Nanobody substitutions against a BlaI/MecI/CopY family regulator

The target was a BlaI/MecI/CopY family transcriptional regulator from Congzhengia.

Target sequence: MAQNQEISGAELTVMKALWQGNCPMKVQDVCDALSGSKWKYKTVATLLLRLEEKGAVICQKDGRTNCYTPVLDKEEYTKAQTKNFVQKLYNGSAKALAVSLFQSDDMTKDDIEEIRRLFDL

Starting nanobody, numbered sequentially along the chain: QVQLVESGGGLVQAGGSLRLSCAASRRTLGPFIIAWFRQAPGKEREFVAKINWNDGSTTYGDSVKGRFTISRDNAEYLVYLQMDSLKPEDTAVYYCAAGSALSTSSSVRTFPYWGQGTQVTVSS

The two are predicted to dock like this:
Amino acid sequence: MAQNQEISGAELTVMKALWQGNCPMKVQDVCDALSGSKWKYKTVATLLLRLEEKGAVICQKDGRTNCYTPVLDKEEYTKAQTKNFVQKLYNGSAKALAVSLFQSDDMTKDDIEEIRRLFDL
Amino acid sequence: QVQLVESGGGLVQAGGSLRLSCAASRRTLGPFIIAWFRQAPGKEREFVAKINWNDGSTTYGDSVKGRFTISRDNAEYLVYLQMDSLKPEDTAVYYCAAGSALSTSSSVRTFPYWGQGTQVTVSS
């Protein structure tokens, strides 16, 4: 029927906690990993439920407690999102993205020199 | 618990047909992609076909396009691979796999759940 819904920014934040954590994770484990985000337990639980409905995670019971494990692969998701970003904003030119990144205020001379050394340029 | 069990493999003459089945748990059948991969002796696993359980959309590997058909049976929780016009190079262990419907890749790494495989042998 309709295309699967995309992961929202809030949902991606939860996914990042799952990808970095020791899965399976309880809702409270995710909350603890996101302590800087100030999200309440119910908010995290709702996001995990939405992620499960979208097929990004699977829920398993450990006794009475719901535990979550990611199904969506981080590296493949990141690659797909980067490709889509390059296609939409740089007309498919990975070169144009790379130039934009090197011209960024966030890229120091030391960063550029390190990259040059890594690629033997 | 995502469980996948393949069946339907066997020996078949070149030019013949065979249908593989993949039985999946109910949890696999929601927002998941079900795929078939195959592995011939000494080779890497090769993508064969995939189906989105929810919308029925399909994707095929170039080597099987036009000869193989993937389909689903919602009532029986089954995914089928109909293999027609079989060639000796189709000889392989065929695996059923499951991954997130959010993934668009046919890469092995996007499928965390795998069956044990079923042997298909095509004799000349």

Every structure here, like every gain, loss or unchanged result, was computed rather than measured.

1. Ala101Phe placed an aromatic ring at a binder CDR3 position that had no stable contact with the target. Predicted affinity fell, and the starting design remained the current lead. The variant could not be placed reliably on the target, so no contacts explained the loss; the ring may have lacked room.

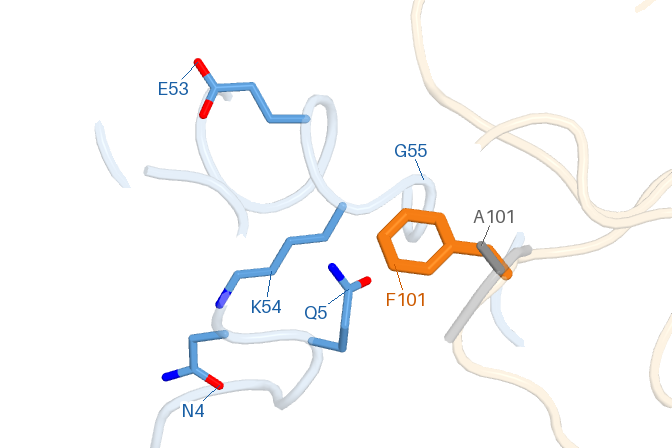
Ala101Phe, with the old side chain in gray, the new one in orange, and target residues including Gln5, Glu53 and Lys54 in blue. These views use one predicted model apiece and draw its polar contacts as dashes; the text follows the consensus of the predictions, so the two can differ.

2. Ser100Asn lengthened a CDR3 residue that hydrogen-bonded to the backbone of target Gly55 and rested against Val71 and Leu72. The variant was inferior by the score and was dropped. Its binding mode was uncertain. Asparagine can also form hydrogen bonds, but its larger amide probably fitted poorly so near the target backbone.

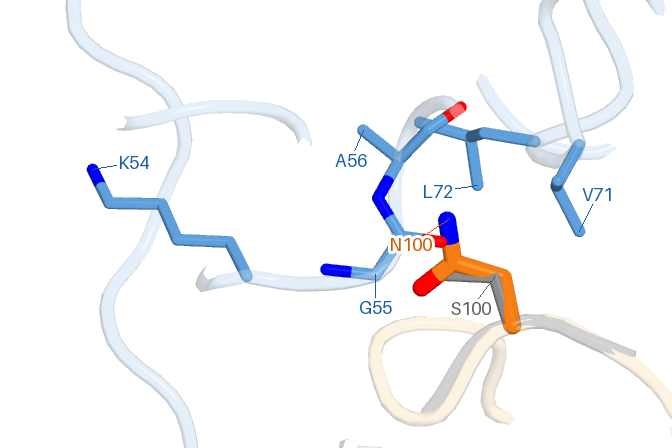
Ser100Asn laid onto the earlier design's pose, with target Gly55, Val71 and Leu72.

3. Gly99Ala added a methyl group to a CDR3 residue that only grazed target Val71. Predicted affinity fell, so glycine stayed. No dependable model of the complex emerged. The loop may have needed either the small size of glycine or the backbone angles it allows.

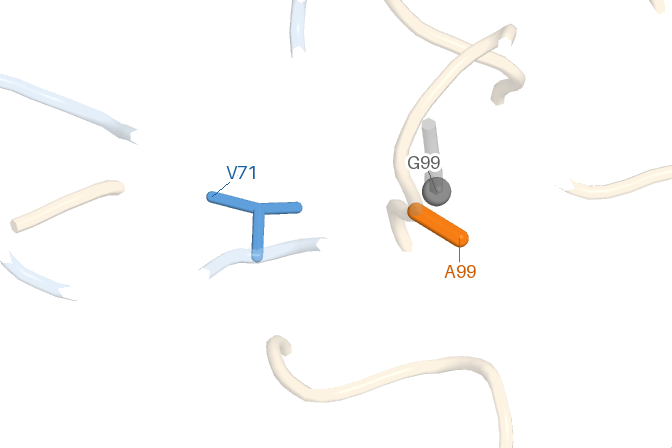
Gly99Ala beside target Val71.

4. Leu102Glu put a negative charge where the CDR3 leucine lay among target Gln5, Ile7, Lys54, Ala56 and Leu72. By the score, this was inferior to the current lead and went no further. The variant had no well-defined placement. Burying a carboxylate in this largely nonpolar patch was probably costly, even with Lys54 nearby.

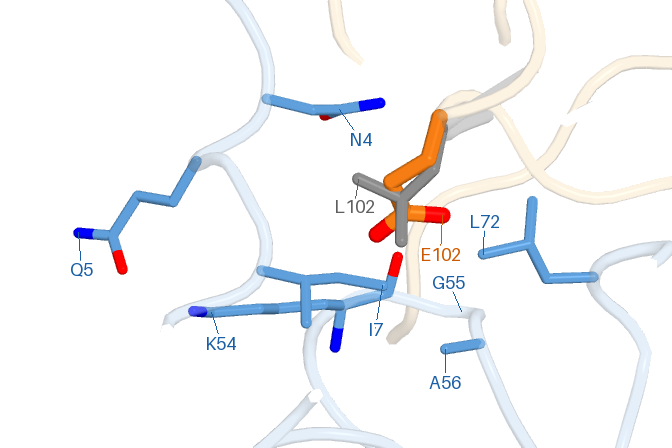
Leu102Glu laid onto the earlier design's pose, with target Gln5, Ile7, Lys54, Ala56 and Leu72.

5. Pro112Phe replaced a late CDR3 proline that sat against target Val71. Predicted affinity rose, and the variant became the current lead. Phe112 kept the Val71 contact, while binder Tyr113 shifted from Val71 to target Ile58. The larger ring probably covered this hydrophobic surface better, although releasing the proline's backbone constraint may also have helped.

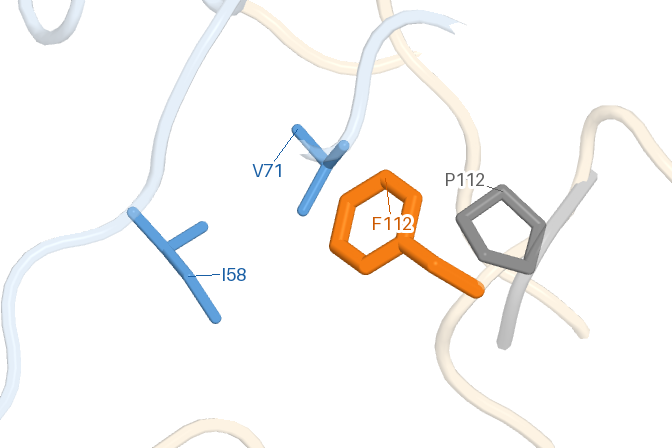
Pro112Phe with target Ile58 and Val71.

6. Ser100Ile introduced a branched, nonpolar side chain where serine hydrogen-bonded to the target's Gly55 backbone and touched Leu72. The variant was far inferior by the score and was discarded. It could not be positioned with confidence. Isoleucine lacks the hydroxyl and, like asparagine, is larger than serine, which suggested a cramped site suited to a small hydrogen-bonding residue.

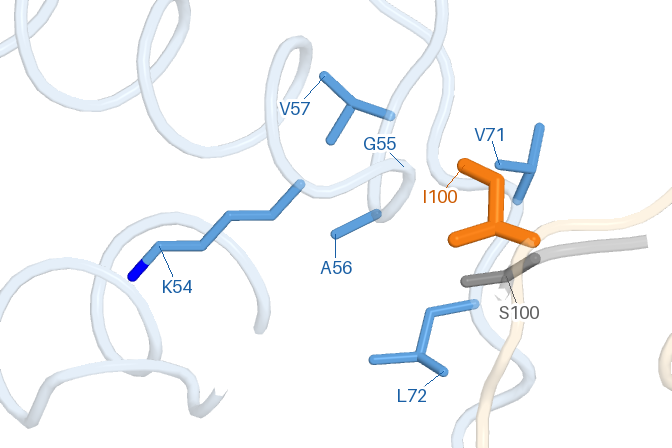
Ser100Ile laid onto the earlier design's pose, with target Gly55, Val71 and Leu72.

7. Ser103Tyr enlarged a CDR3 residue that lightly brushed target Met1 and Leu72. Predicted affinity fell sharply, and serine was retained. With no trustworthy structure, the cause remained open, though the ring may have crowded the interface or distorted the loop beside binder Leu102.

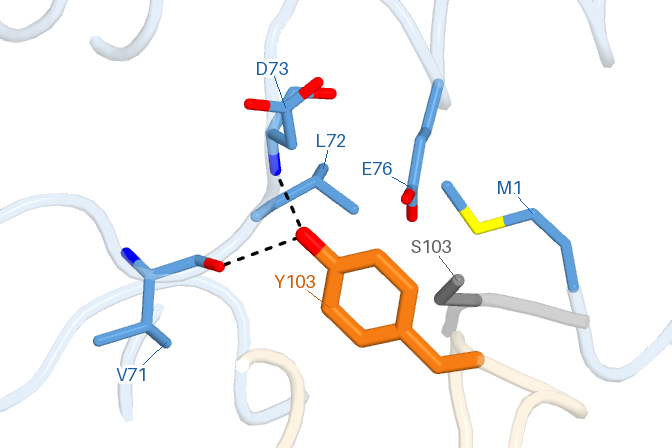
Ser103Tyr with target Met1, Leu72, Asp73 and Glu76.

8. Ala101Phe was tried again, now alongside Phe112, in a design where the alanine made marginal contact with target Ala2. The result was far inferior by the score, leaving the current lead in place. Again the bound arrangement was unresolved. Losses in both backgrounds suggested that the ring itself was poorly accommodated here.

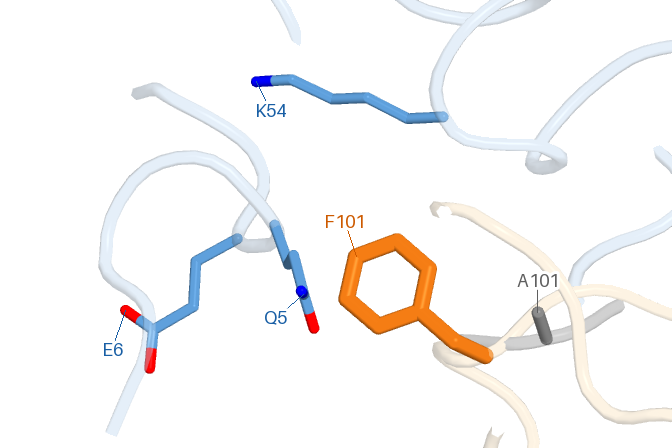
Ala101Phe with target Gln5, Glu6 and Lys54.

9. Leu102Met exchanged the leucine contacting target Gln5, Ile7, Lys54, Ala56 and Leu72 for an unbranched hydrophobic residue. Predicted affinity fell, and leucine was kept. Methionine reached the same target residues, and binder Ser103, Thr104 and Ser105 gained hydrogen bonds to target Glu76. However, binder Arg109 lost its salt bridge and packing with target Glu75, and binder Thr110 lost contact with Glu76. Leucine's compact shape probably seated the loop better, and the added hydrogen bonds did not appear to compensate.

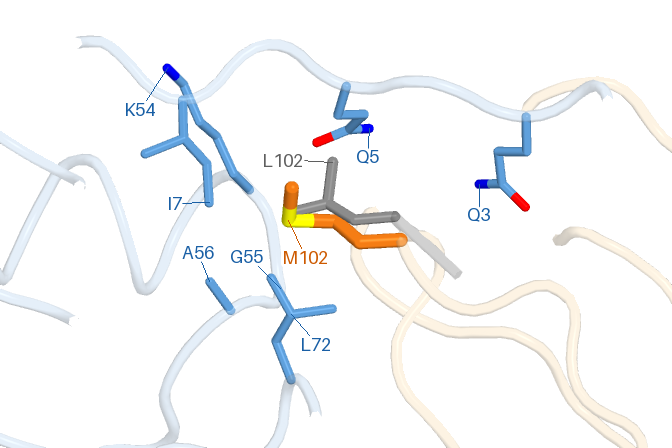
Leu102Met among target Gln5, Ile7, Lys54, Ala56 and Leu72.

10. Arg26Tyr changed a CDR1 residue with no persistent target contact. The variant was far superior by the score and became the current lead. Tyr26 lay against target Ile58 and hydrogen-bonded to Glu52 and the Cys59 backbone. Binder Arg27 gained a salt bridge with Glu52 and contact with Cys59, while binder Phe112 replaced Tyr113 against Ile58. Tyrosine probably suited this spot because its ring could cover a nonpolar side chain while its hydroxyl reached polar partners.

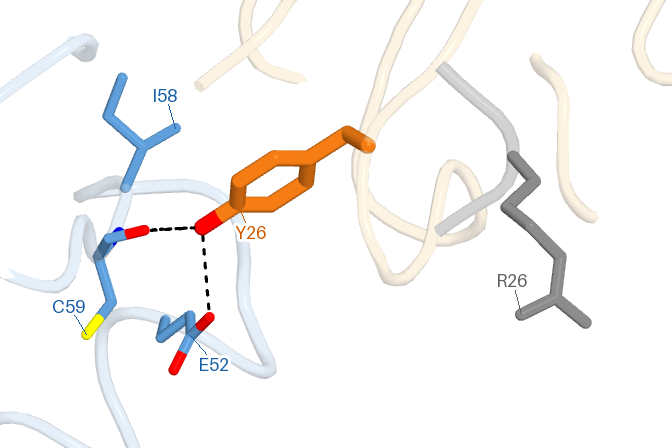
Arg26Tyr with target Glu52, Ile58 and Cys59, the old binder laid onto the new pose.

11. Arg27Met removed the charge from the CDR1 residue that formed a salt bridge with target Glu52 and touched Cys59. Predicted affinity fell, so arginine stayed. Met27 made no lasting target contact. Binder Tyr26 lost its Glu52 hydrogen bond and Ile58 packing, and binder Gln1 lost a hydrogen bond to target Gln60, although binder Ser105 gained contact with target Glu76. The salt bridge had probably helped hold CDR1 in position.

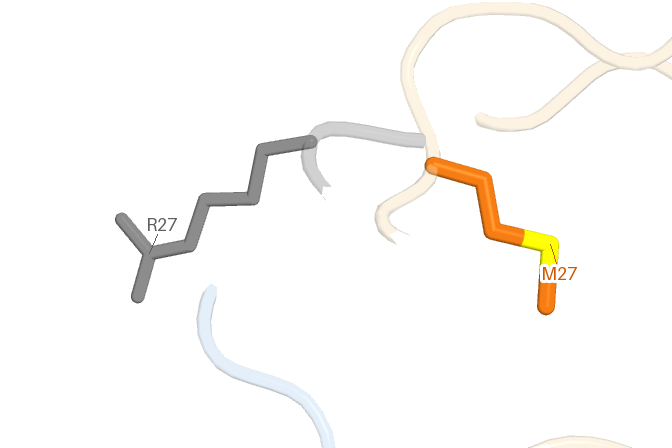
Arg27Met, the old binder laid onto the new pose, with no target residue near enough to draw.

12. Tyr26Asp put a short acidic side chain in place of the tyrosine that engaged target Glu52, Ile58 and Cys59. This variant was inferior by the score and was set aside. Asp26 held no steady contact, binder Arg27 lost its interactions with Glu52 and Cys59, and binder Phe32 no longer met Ile58. Aspartate probably lacked the necessary reach and nonpolar surface, and Glu52 may have repelled it.

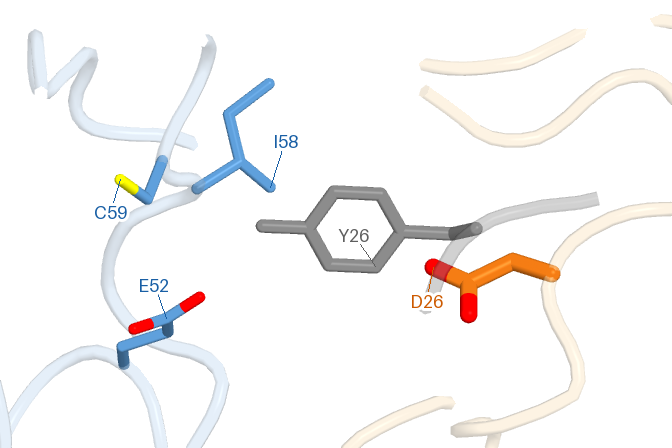
Tyr26Asp with target Glu52, Ile58 and Cys59.

13. Ser105Ala removed the hydroxyl from a CDR3 residue that just skimmed target Glu76. Predicted affinity was essentially unchanged, and the current lead kept its serine. Alanine made the same faint contact, suggesting that the hydroxyl contributed little.

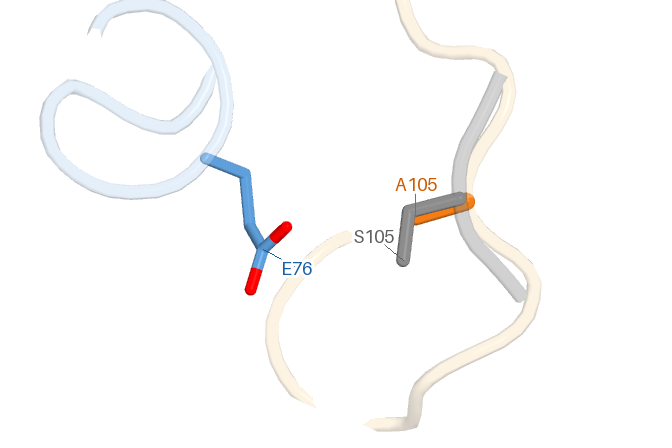
Ser105Ala beside target Glu76.

14. Pro31Gly removed a CDR1 ring that rested on target Glu53, Lys54 and Gly55. Predicted affinity rose, making this variant the current lead. Gly31 only grazed those residues, and binder Gln1 lost its hydrogen bond to target Gln60, but binder Tyr26 and Thr28 gained packing against target Glu52. A more flexible backbone may have let CDR1 settle around Glu52.

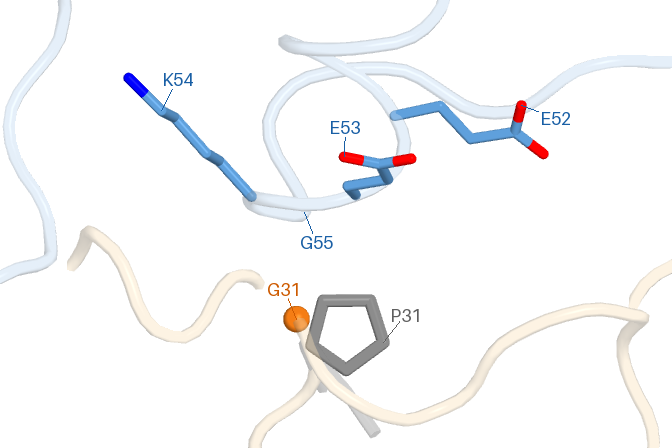
Pro31Gly with target Glu52, Glu53, Lys54 and Gly55.

15. Leu102Tyr introduced a bulky, polar-tipped ring where leucine nestled among target Gln5, Ile7, Lys54, Ala56 and Leu72. Predicted affinity fell steeply, and the substitution was rejected. No reliable complex was obtained. Taken with the glutamate and methionine variants, this suggested that the patch selected for size and shape as well as nonpolar character.

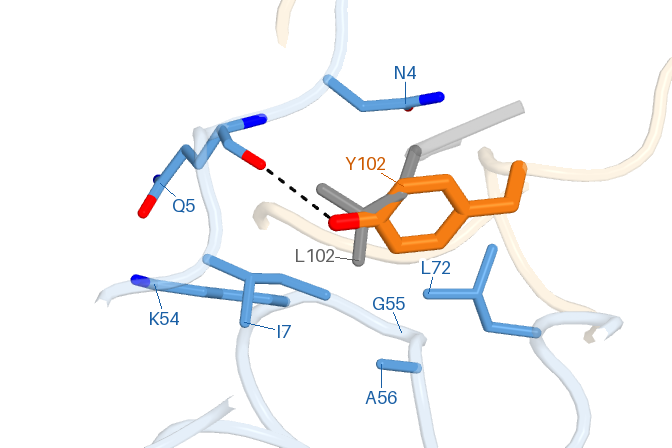
Leu102Tyr among target Gln5, Ile7, Lys54, Ala56 and Leu72.

The best design overall carried Arg26Tyr, Pro31Gly and Pro112Phe. It was far superior to the starting nanobody by the score, and its interface was predicted with moderate confidence.

Final sequence: QVQLVESGGGLVQAGGSLRLSCAASYRTLGGFIIAWFRQAPGKEREFVAKINWNDGSTTYGDSVKGRFTISRDNAEYLVYLQMDSLKPEDTAVYYCAAGSALSTSSSVRTFFYWGQGTQVTVSS

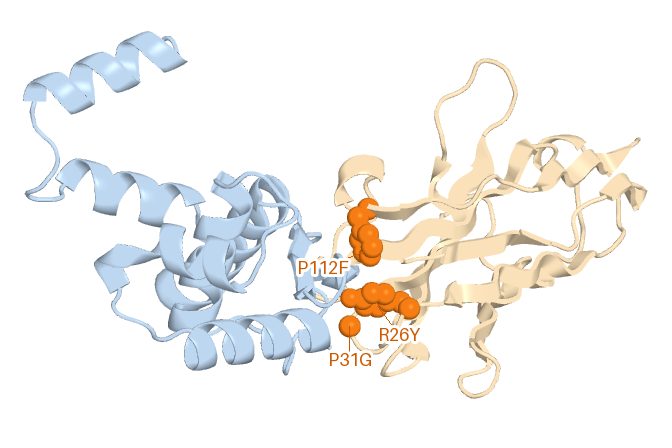
The whole final complex, with the target in pale blue, the binder in pale orange, and side chains that differ from the start as orange spheres.

For this target, the predictions favored a binder that engaged through both CDR1 and CDR3. In CDR1, they favored tyrosine at position 26, offering a ring to target Ile58 and hydrogen bonds to Glu52 and the Cys59 backbone, beside a positively charged Arg27 paired with Glu52. Flexible glycine was preferred to proline at position 31, despite making less contact itself. Binder Thr28 met target Glu52, Phe32 met Gly55 and Ile58, and framework Val2 also touched Ile58, but these positions were never varied.

In CDR3, the predictions favored a small hydroxyl side chain at position 100 for the target's Gly55 backbone, leucine at 102 for the patch around Ile7, Ala56 and Leu72, and phenylalanine at 112 over Ile58 and Val71. Binder Arg109 formed salt bridges with target Asp73 and Glu75, and both it and Thr110 touched target Glu76, although neither was tested by substitution. Binder position 105 accepted serine or alanine about equally.

The predictions disfavored aspartate at binder position 26, neutral methionine at 27, and acidic, unbranched or aromatic replacements for Leu102. They also argued against adding bulk from binder positions 99 to 103, where every enlargement tried lowered predicted affinity, even at residues that scarcely met the target.